# Editing a minibinder against a Planctomycetia heme oxygenase

The site on this heme oxygenase from Planctomycetia asks a binder to cover aromatic and aliphatic side chains and glycine-rich helical surface while accommodating nearby lysines, arginines and aspartates. The chemical problem is to bury the oily parts without leaving polar groups short of partners. All structures here are computed, and effects on binding are judged from those models rather than measured.

Target sequence: MIMPRLKEATRPHHDAIETRIDVFRMGRTIEGYRRVLERFLGYYEPVEEAFGRTSGWEATGLDPDERRKAPLLKADLLALGLDNEAIAALPRCRDLPSLTGLAEAFGAMYVLEGATLGGQYIRKSVASEFGIGPDSGCAFFSSYGDRVGPMWKAFGAALTDYATTPEIEDAVIRSAIETFEAINGWFAADV

Starting binder, a helical design of 64 residues: SDIEELLRRVAERDPKAGEILEEVIEDFREELEEDGDDDVDELLDDLKDFVQFFFDFLFRYLRR

Co-folded model of the target and the binder:
């Protein structure tokens, strides 16, 4: 089954939390939050454009347009004071994972869809700390509204139905790992 | 469970963060129960994994 294999293969990206948890909310500013959104846009937009160029989604029951979040990131940046020219000028990631087929797209989407789960913490945290809601800069972390769980389950089911051979499973897993590494590298490269 | 252990550790370190995480867990559980889902414990484990990723990931970024 692909989902348990994905979870195990990507576990090193999940496990380091205990030593870092004590400073999560401290030192954060609205400017820091805006920089996080700017950096996410630079990653999400090119990856989601690659999903749009990928054949084969129709047979999976997934609609990649329904799952796009780059428009939400742009709406948030507008709400936080950027104009469209500034948003267009923001850096975009060029070191993307290989996204040349449906298996690779599923692997990358695993990471982006999983982020909606972790984003629920961020949504509540910024609402509490800064008073930001979906219309005032937190549309991205409020994606799917009250349907985050159902959307995640539907993704997992579609991936499980798709990844029926070891070769497909291996390609999905490689792409998920590359995507975790690429987004970490993208954020680390911000100066 | 593993997510309850994560909640306990978060709450001991930062009670406000613990309150937020508890709300996240409760909301996610309610969404799945309203959808008639039998896999709630598995999906809560997925929630735990991605919450841990965000804590580690964003803490490193924001502290720089």
């Amino acid at each position: 089954m692909i989902m348990p294999r994905l979870k195990e293969a990507t576990r090193p990206h999940h496990d380091a939390i205990e030593t870092r948890i004590d400073v999560f909310r401290m030192g954060r500013t609205i400017e820091g939050y805006r920089r996080v959104l700017e950096r996410f846009l630079g990653y999400y937009e090119p990856v989601e454009e690659a999903f749009g160029r990928t054949s084969g989604w129709e047979a999976t029951g997934l609609d990649p347009d329904e799952r796009r979040k780059a428009p939400l990131l742009k709406a948030d940046l507008l709400a936080l004071g950027l104009d469209n020219e500034a948003i267009a000028a923001l850096p975009r990631c060029r070191d993307l994972p290989s996204l040349t087929g449906l298996a690779e797209a599923f692997g990358a989407m695993y990471v982006l869809e999983g982020a909606t789960l972790g984003g629920q913490y961020i949504r509540k945290s910024v609402a509490s700390e800064f008073g930001i809601g979906p219309d005032s800069g937190c549309a991205f972390f409020s994606s799917y509204g009250d349907r985050v769980g159902p959307m995640w389950k539907a993704f997992g089911a579609a991936l499980t139905d798709y990844a029926t051979t070891p070769e497909i499973e291996d390609a999905v897993i490689r792409s998920a790992i590359e995507t975790f590494e690429a987004i970490n590298g993208w954020f680390a490269a911000d100066v | 469970s593993d997510i309850e252990e994560l909640l306990r550790r978060v709450a001991e370190r930062d009670p406000k963060a613990g309150e937020i995480l508890e709300e996240v867990i409760e909301d996610f559980r309610e969404e799945l129960e309203e959808d008639g889902d039998d896999d709630v414990d598995e999906l809560l484990d997925d929630l735990k994994d991605f919450v841990q990723f965000f804590f580690d990931f964003l803490f490193r970024y924001l502290r720089r």

Each mutant is made from, and compared with, the best design so far, called the parent.

## 1. K to T at position 48

The binder's K48, in helix 3, lies near the like charge of target R11. The mutant is predicted to bind as well as the parent, which stays in place. T48 has no lasting contact with the target, and the repulsion it removes is probably minor.

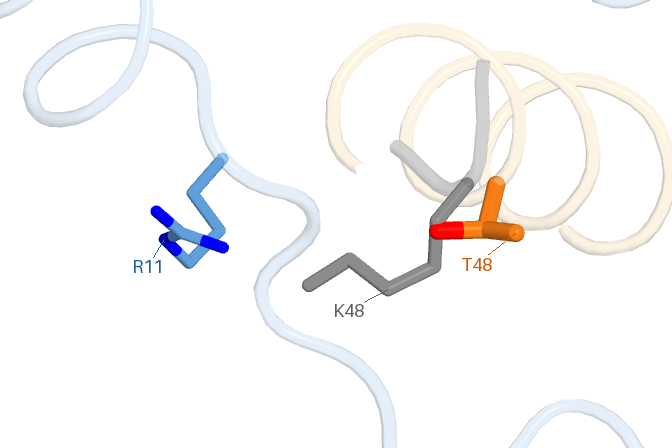
K to T at binder position 48 near target R11, with the old side chain gray, the new one orange and target residues blue. Only one of the repeated predictions is pictured each time, with dashes for its possible hydrogen bonds; the description keeps to bonds found in a majority of the models.

## 2. F to Q at position 54

The binder's F54, in helix 3, rests against target F40, A115, G118, G119, I122 and F141. Swapped into the parent, glutamine does not alter predicted binding and is not kept. Q54 still reaches target A115, G118 and I122, which suggests that the ring's wider contacts are dispensable.

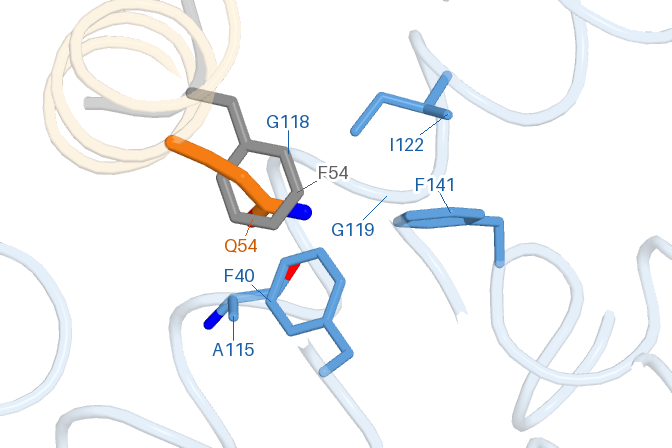
F to Q at binder position 54, with target F40, A115, G118, I122 and F141.

## 3. L to M at position 32

The binder's L32, in helix 2, touches target G149. Changing it to methionine has no net effect on modelled binding, so leucine stays. M32 meets the same glycine, apparently trading one nonpolar contact for an equivalent.

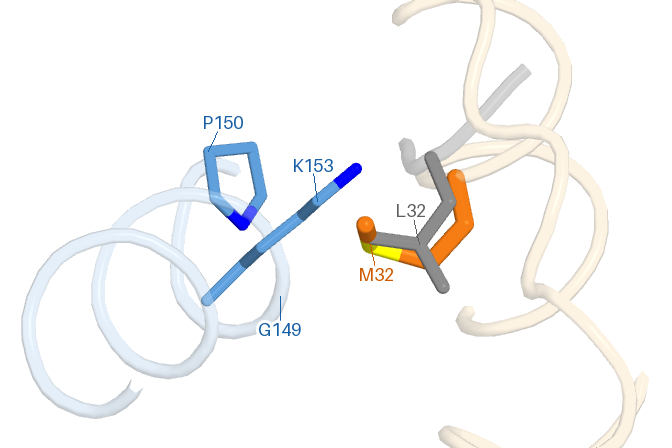
L to M at binder position 32, with target G149, P150 and K153.

## 4. F to W at position 53

The binder's F53, in helix 3, contacts target H13 and F180. Carrying tryptophan, the mutant is predicted to be a stronger binder, and it becomes the parent.

W53 leaves H13, keeps F180, adds target V111, A115 and I183, and hydrogen bonds to target N184. The binder's F57 gives up its own contact with I183. The larger indole probably fills this nonpolar space better, and its NH offers a hydrogen bond donor that phenylalanine lacks.

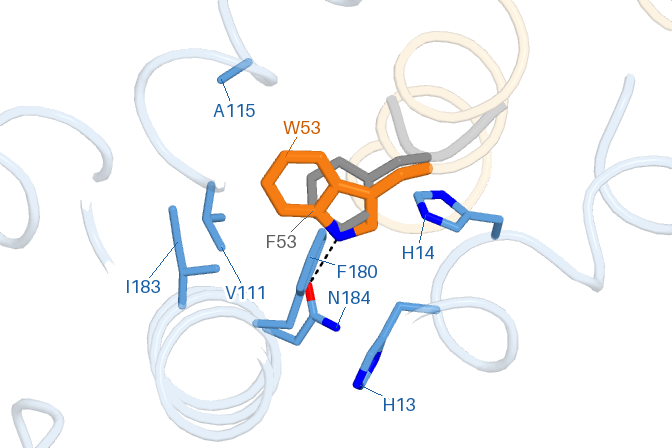
F to W at binder position 53, with target H13, V111, A115, F180, I183 and N184.

## 5. F to M at position 54

In the new parent, F54 still lies among target F40, A115, G118, G119, I122 and F141. For methionine, predicted binding is steady, and phenylalanine is retained. Like glutamine, M54 touches only target A115, G118 and I122, so a flexible chain of either polarity seems sufficient. Elsewhere, the binder's V10 and A17 lose contact with target F24, while its L58 gains it.

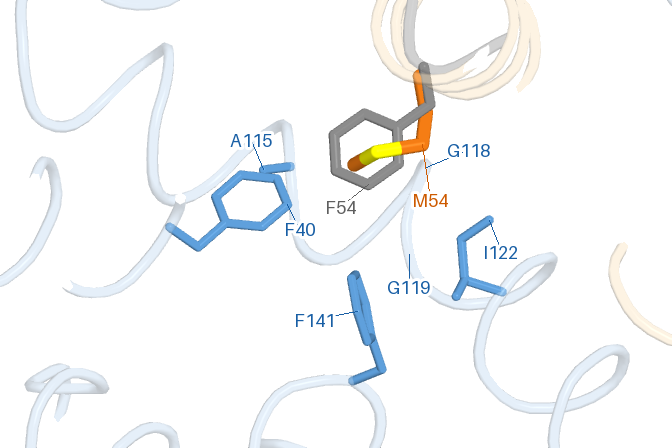
F to M at binder position 54, with target F40, A115, G118, I122 and F141.

## 6. D to N at position 14

The binder's D14, in a loop, forms a salt bridge with target R25. The asparagine mutant is expected to bind as well as the parent and is set aside. Neutral N14 loses the bridge and only grazes target F24. The ion pair may be worth little because water competes for both charges.

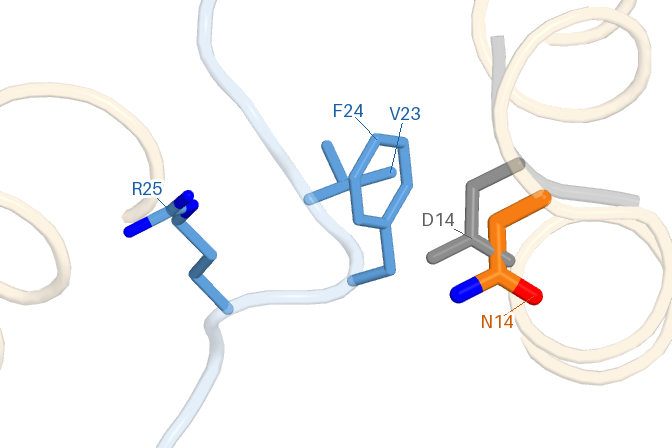
D to N at binder position 14, with target V23, F24 and R25.

## 7. V to T at position 24

The binder's V24, in helix 2, sits against target Q120, Y121 and K124. Swapped into the parent, threonine boosts predicted binding, and it is carried forward alongside W53.

T24 touches the same residues. The binder's F28 gains contact with target Q120, while a few contacts elsewhere lapse, including a hydrogen bond from binder E31 to the backbone of target V148. Threonine keeps valine's branched shape and adds a hydroxyl, which may suit these partly polar neighbours. No new hydrogen bond appears, however, so the contacts do not settle the reason.

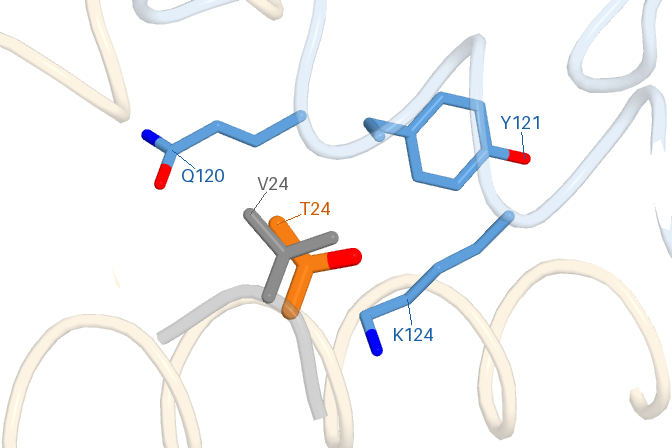
V to T at binder position 24, with target Q120, Y121 and K124.

## 8. Q to L at position 52

The binder's Q52, in helix 3, makes no consistent target contact in the current parent. Changing it to leucine has no net effect on computed binding, so glutamine stays. L52 just brushes target H14 and I17, probably burying too little surface to matter.

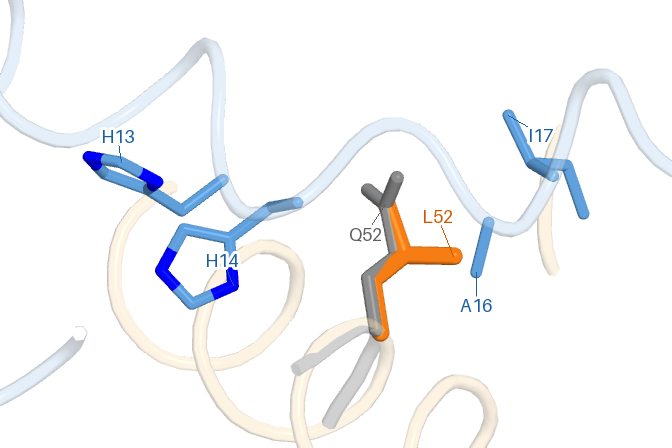
Q to L at binder position 52, with target H13, H14, A16 and I17.

## 9. E to K at position 31

The binder's E31, in helix 2, hydrogen bonds to the backbone of target G149. Carrying lysine, the mutant is predicted to be no different a binder from the parent, and it is dropped. K31 forms a salt bridge with target D146 instead. Either charge finds a partner here, so the exchange plausibly comes out even.

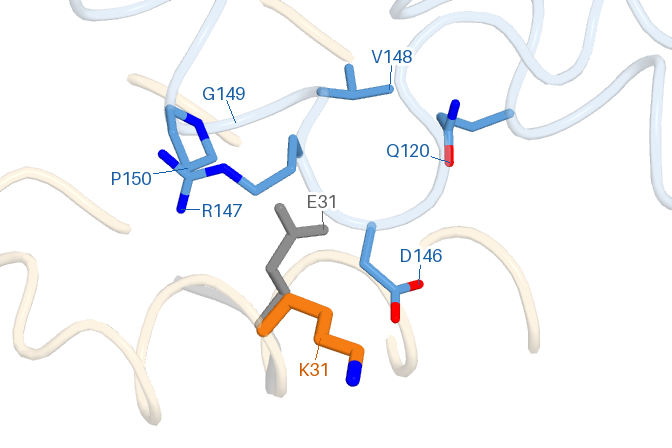
E to K at binder position 31, with target D146, R147, V148 and G149.

## 10. R to Y at position 60

The binder's R60, in helix 3, has no regular partner on the target. For tyrosine, modelled binding is unchanged, and arginine remains. Y60 finds no partner either, so its ring presumably buries nothing useful.

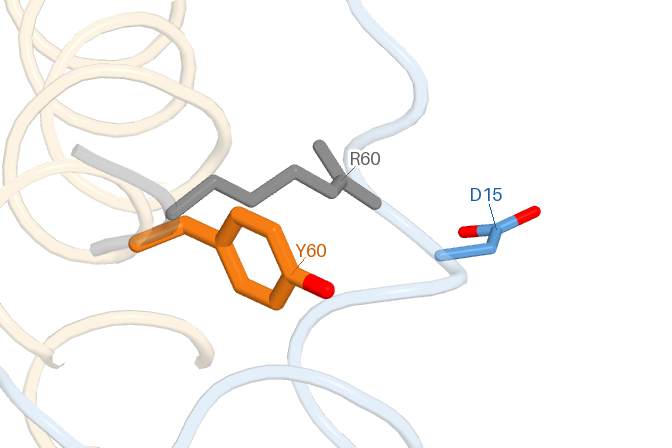
R to Y at binder position 60, with target D15.

## 11. D to R at position 56

The binder's D56, in helix 3, makes no persistent target contact in this parent. The arginine mutant is predicted to bind as well as the parent and is not adopted. R56 reaches target I21 but forms no salt bridge, which may be why reversing the charge matters so little.

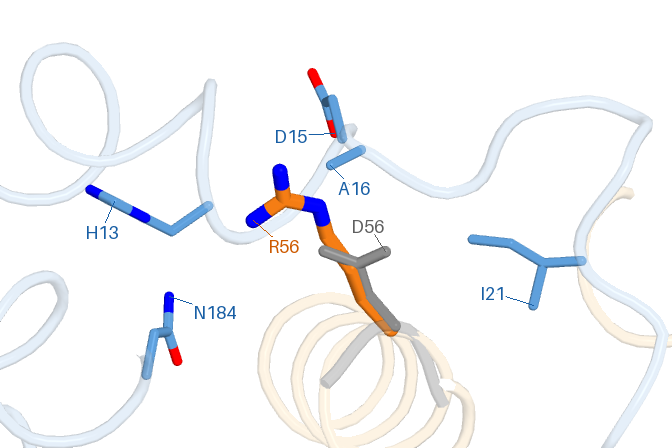
D to R at binder position 56, with target H13, D15, A16 and I21.

## 12. L to K at position 21

The binder's L21, in helix 2, leans on target Y121. Swapped into the parent, lysine severely impairs predicted binding, so leucine stays.

K21 still touches Y121, but the binder's V10, R13 and A17 all lose target F24. New contacts, from binder D49 to target K7 and from binder D56 and R60 to target I17, do not compensate. A likely cause is a charge placed in nonpolar surroundings, where it is costly to strip of water and may disturb the binder's own helix packing. Losing F24 is probably not the whole explanation, since the M54 mutant sheds some of the same contacts without a predicted cost.

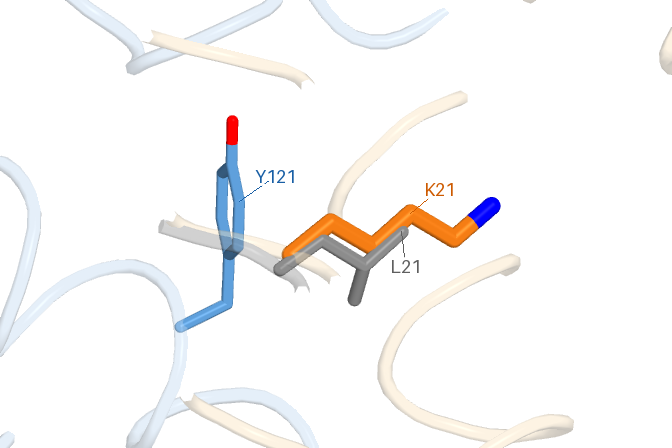
L to K at binder position 21, with target Y121.

## 13. L to V at position 6

The binder's L6, in helix 1, does not reliably touch the target in this parent. Shortening it to valine has no net effect on predicted binding, and leucine is kept. V6 also stays clear, so little appears to be at stake for the interface.

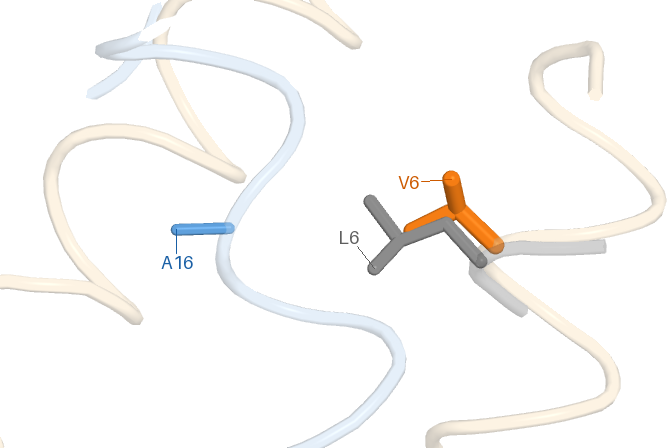
L to V at binder position 6, with target A16.

## 14. D to M at position 45

The binder's D45, in helix 3, forms a salt bridge with target K7. Carrying methionine, the mutant is expected to bind much like the parent, which is retained. M45 holds no stable target contact. The binder's D46 also pairs with K7 and may make the lost bridge redundant.

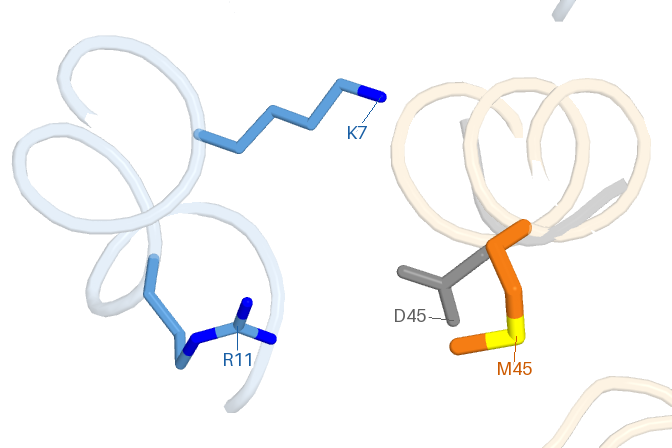
D to M at binder position 45, with target K7 and R11.

## 15. F to Y at position 50

The binder's F50, in helix 3, nestles among target Y110, G114, L117, W152 and F180. For tyrosine, computed binding holds steady, and phenylalanine stays. Y50 keeps target G114, L117 and F180, and exchanges Y110 and W152 for H14. The ring seems able to accommodate a hydroxyl while preserving much of its packing.

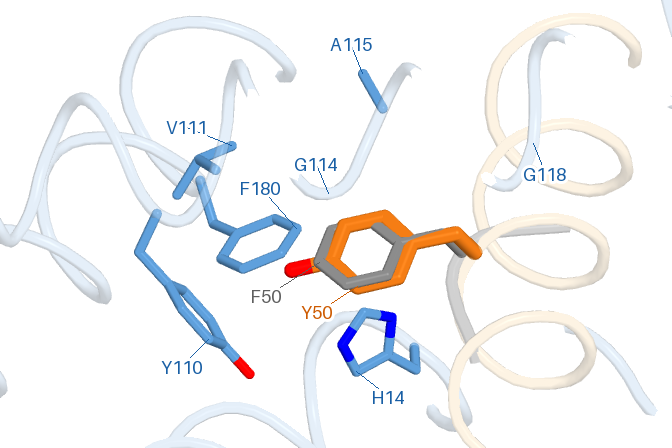
F to Y at binder position 50, with target H14, Y110, G114 and F180.

## What this target wants from a binder

The best design is mutant 7, which carries F to W at position 53 and V to T at position 24. It is predicted to bind far better than the start, and its modelled interface is a confident one.

Final binder: SDIEELLRRVAERDPKAGEILEETIEDFREELEEDGDDDVDELLDDLKDFVQWFFDFLFRYLRR

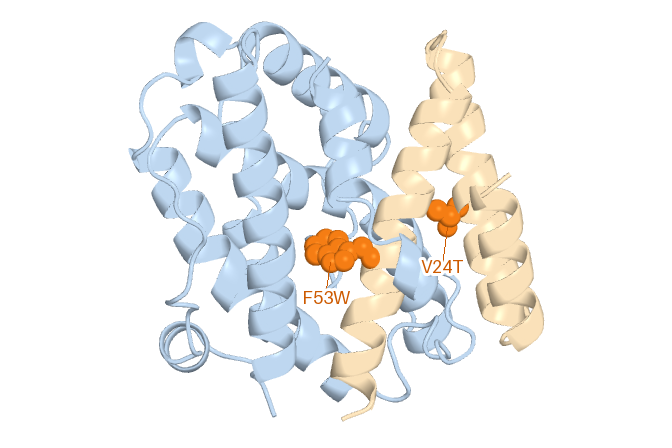
The final complex, with the target pale blue, the binder pale orange and the side chains that differ from the start as orange spheres.

The predictions favor a large aromatic with a hydrogen bond donor at binder position 53, facing target V111, F180, I183 and N184. In helix 2, they favor threonine over valine at position 24, beside target Q120, Y121 and K124, and nonpolar leucine at position 21, against target Y121.

Helix 3 supplies much of the remaining nonpolar interface. Binder position 50 accepts either F or Y, and position 54 accepts F, M or Q. The binder's F55, F57, L58, Y61 and L62 also make contact, as do I20 and F28 in helix 2, though none of these is tested by an edit.

The models give little weight to the individual salt bridges at binder positions 14 and 45, to the sign of the charge at 31 and 56, or to nonpolar surface added at 52 and 60, where it scarcely meets the target. What they disfavor is lysine at position 21, which argues for keeping charge out of the nonpolar contact with target Y121.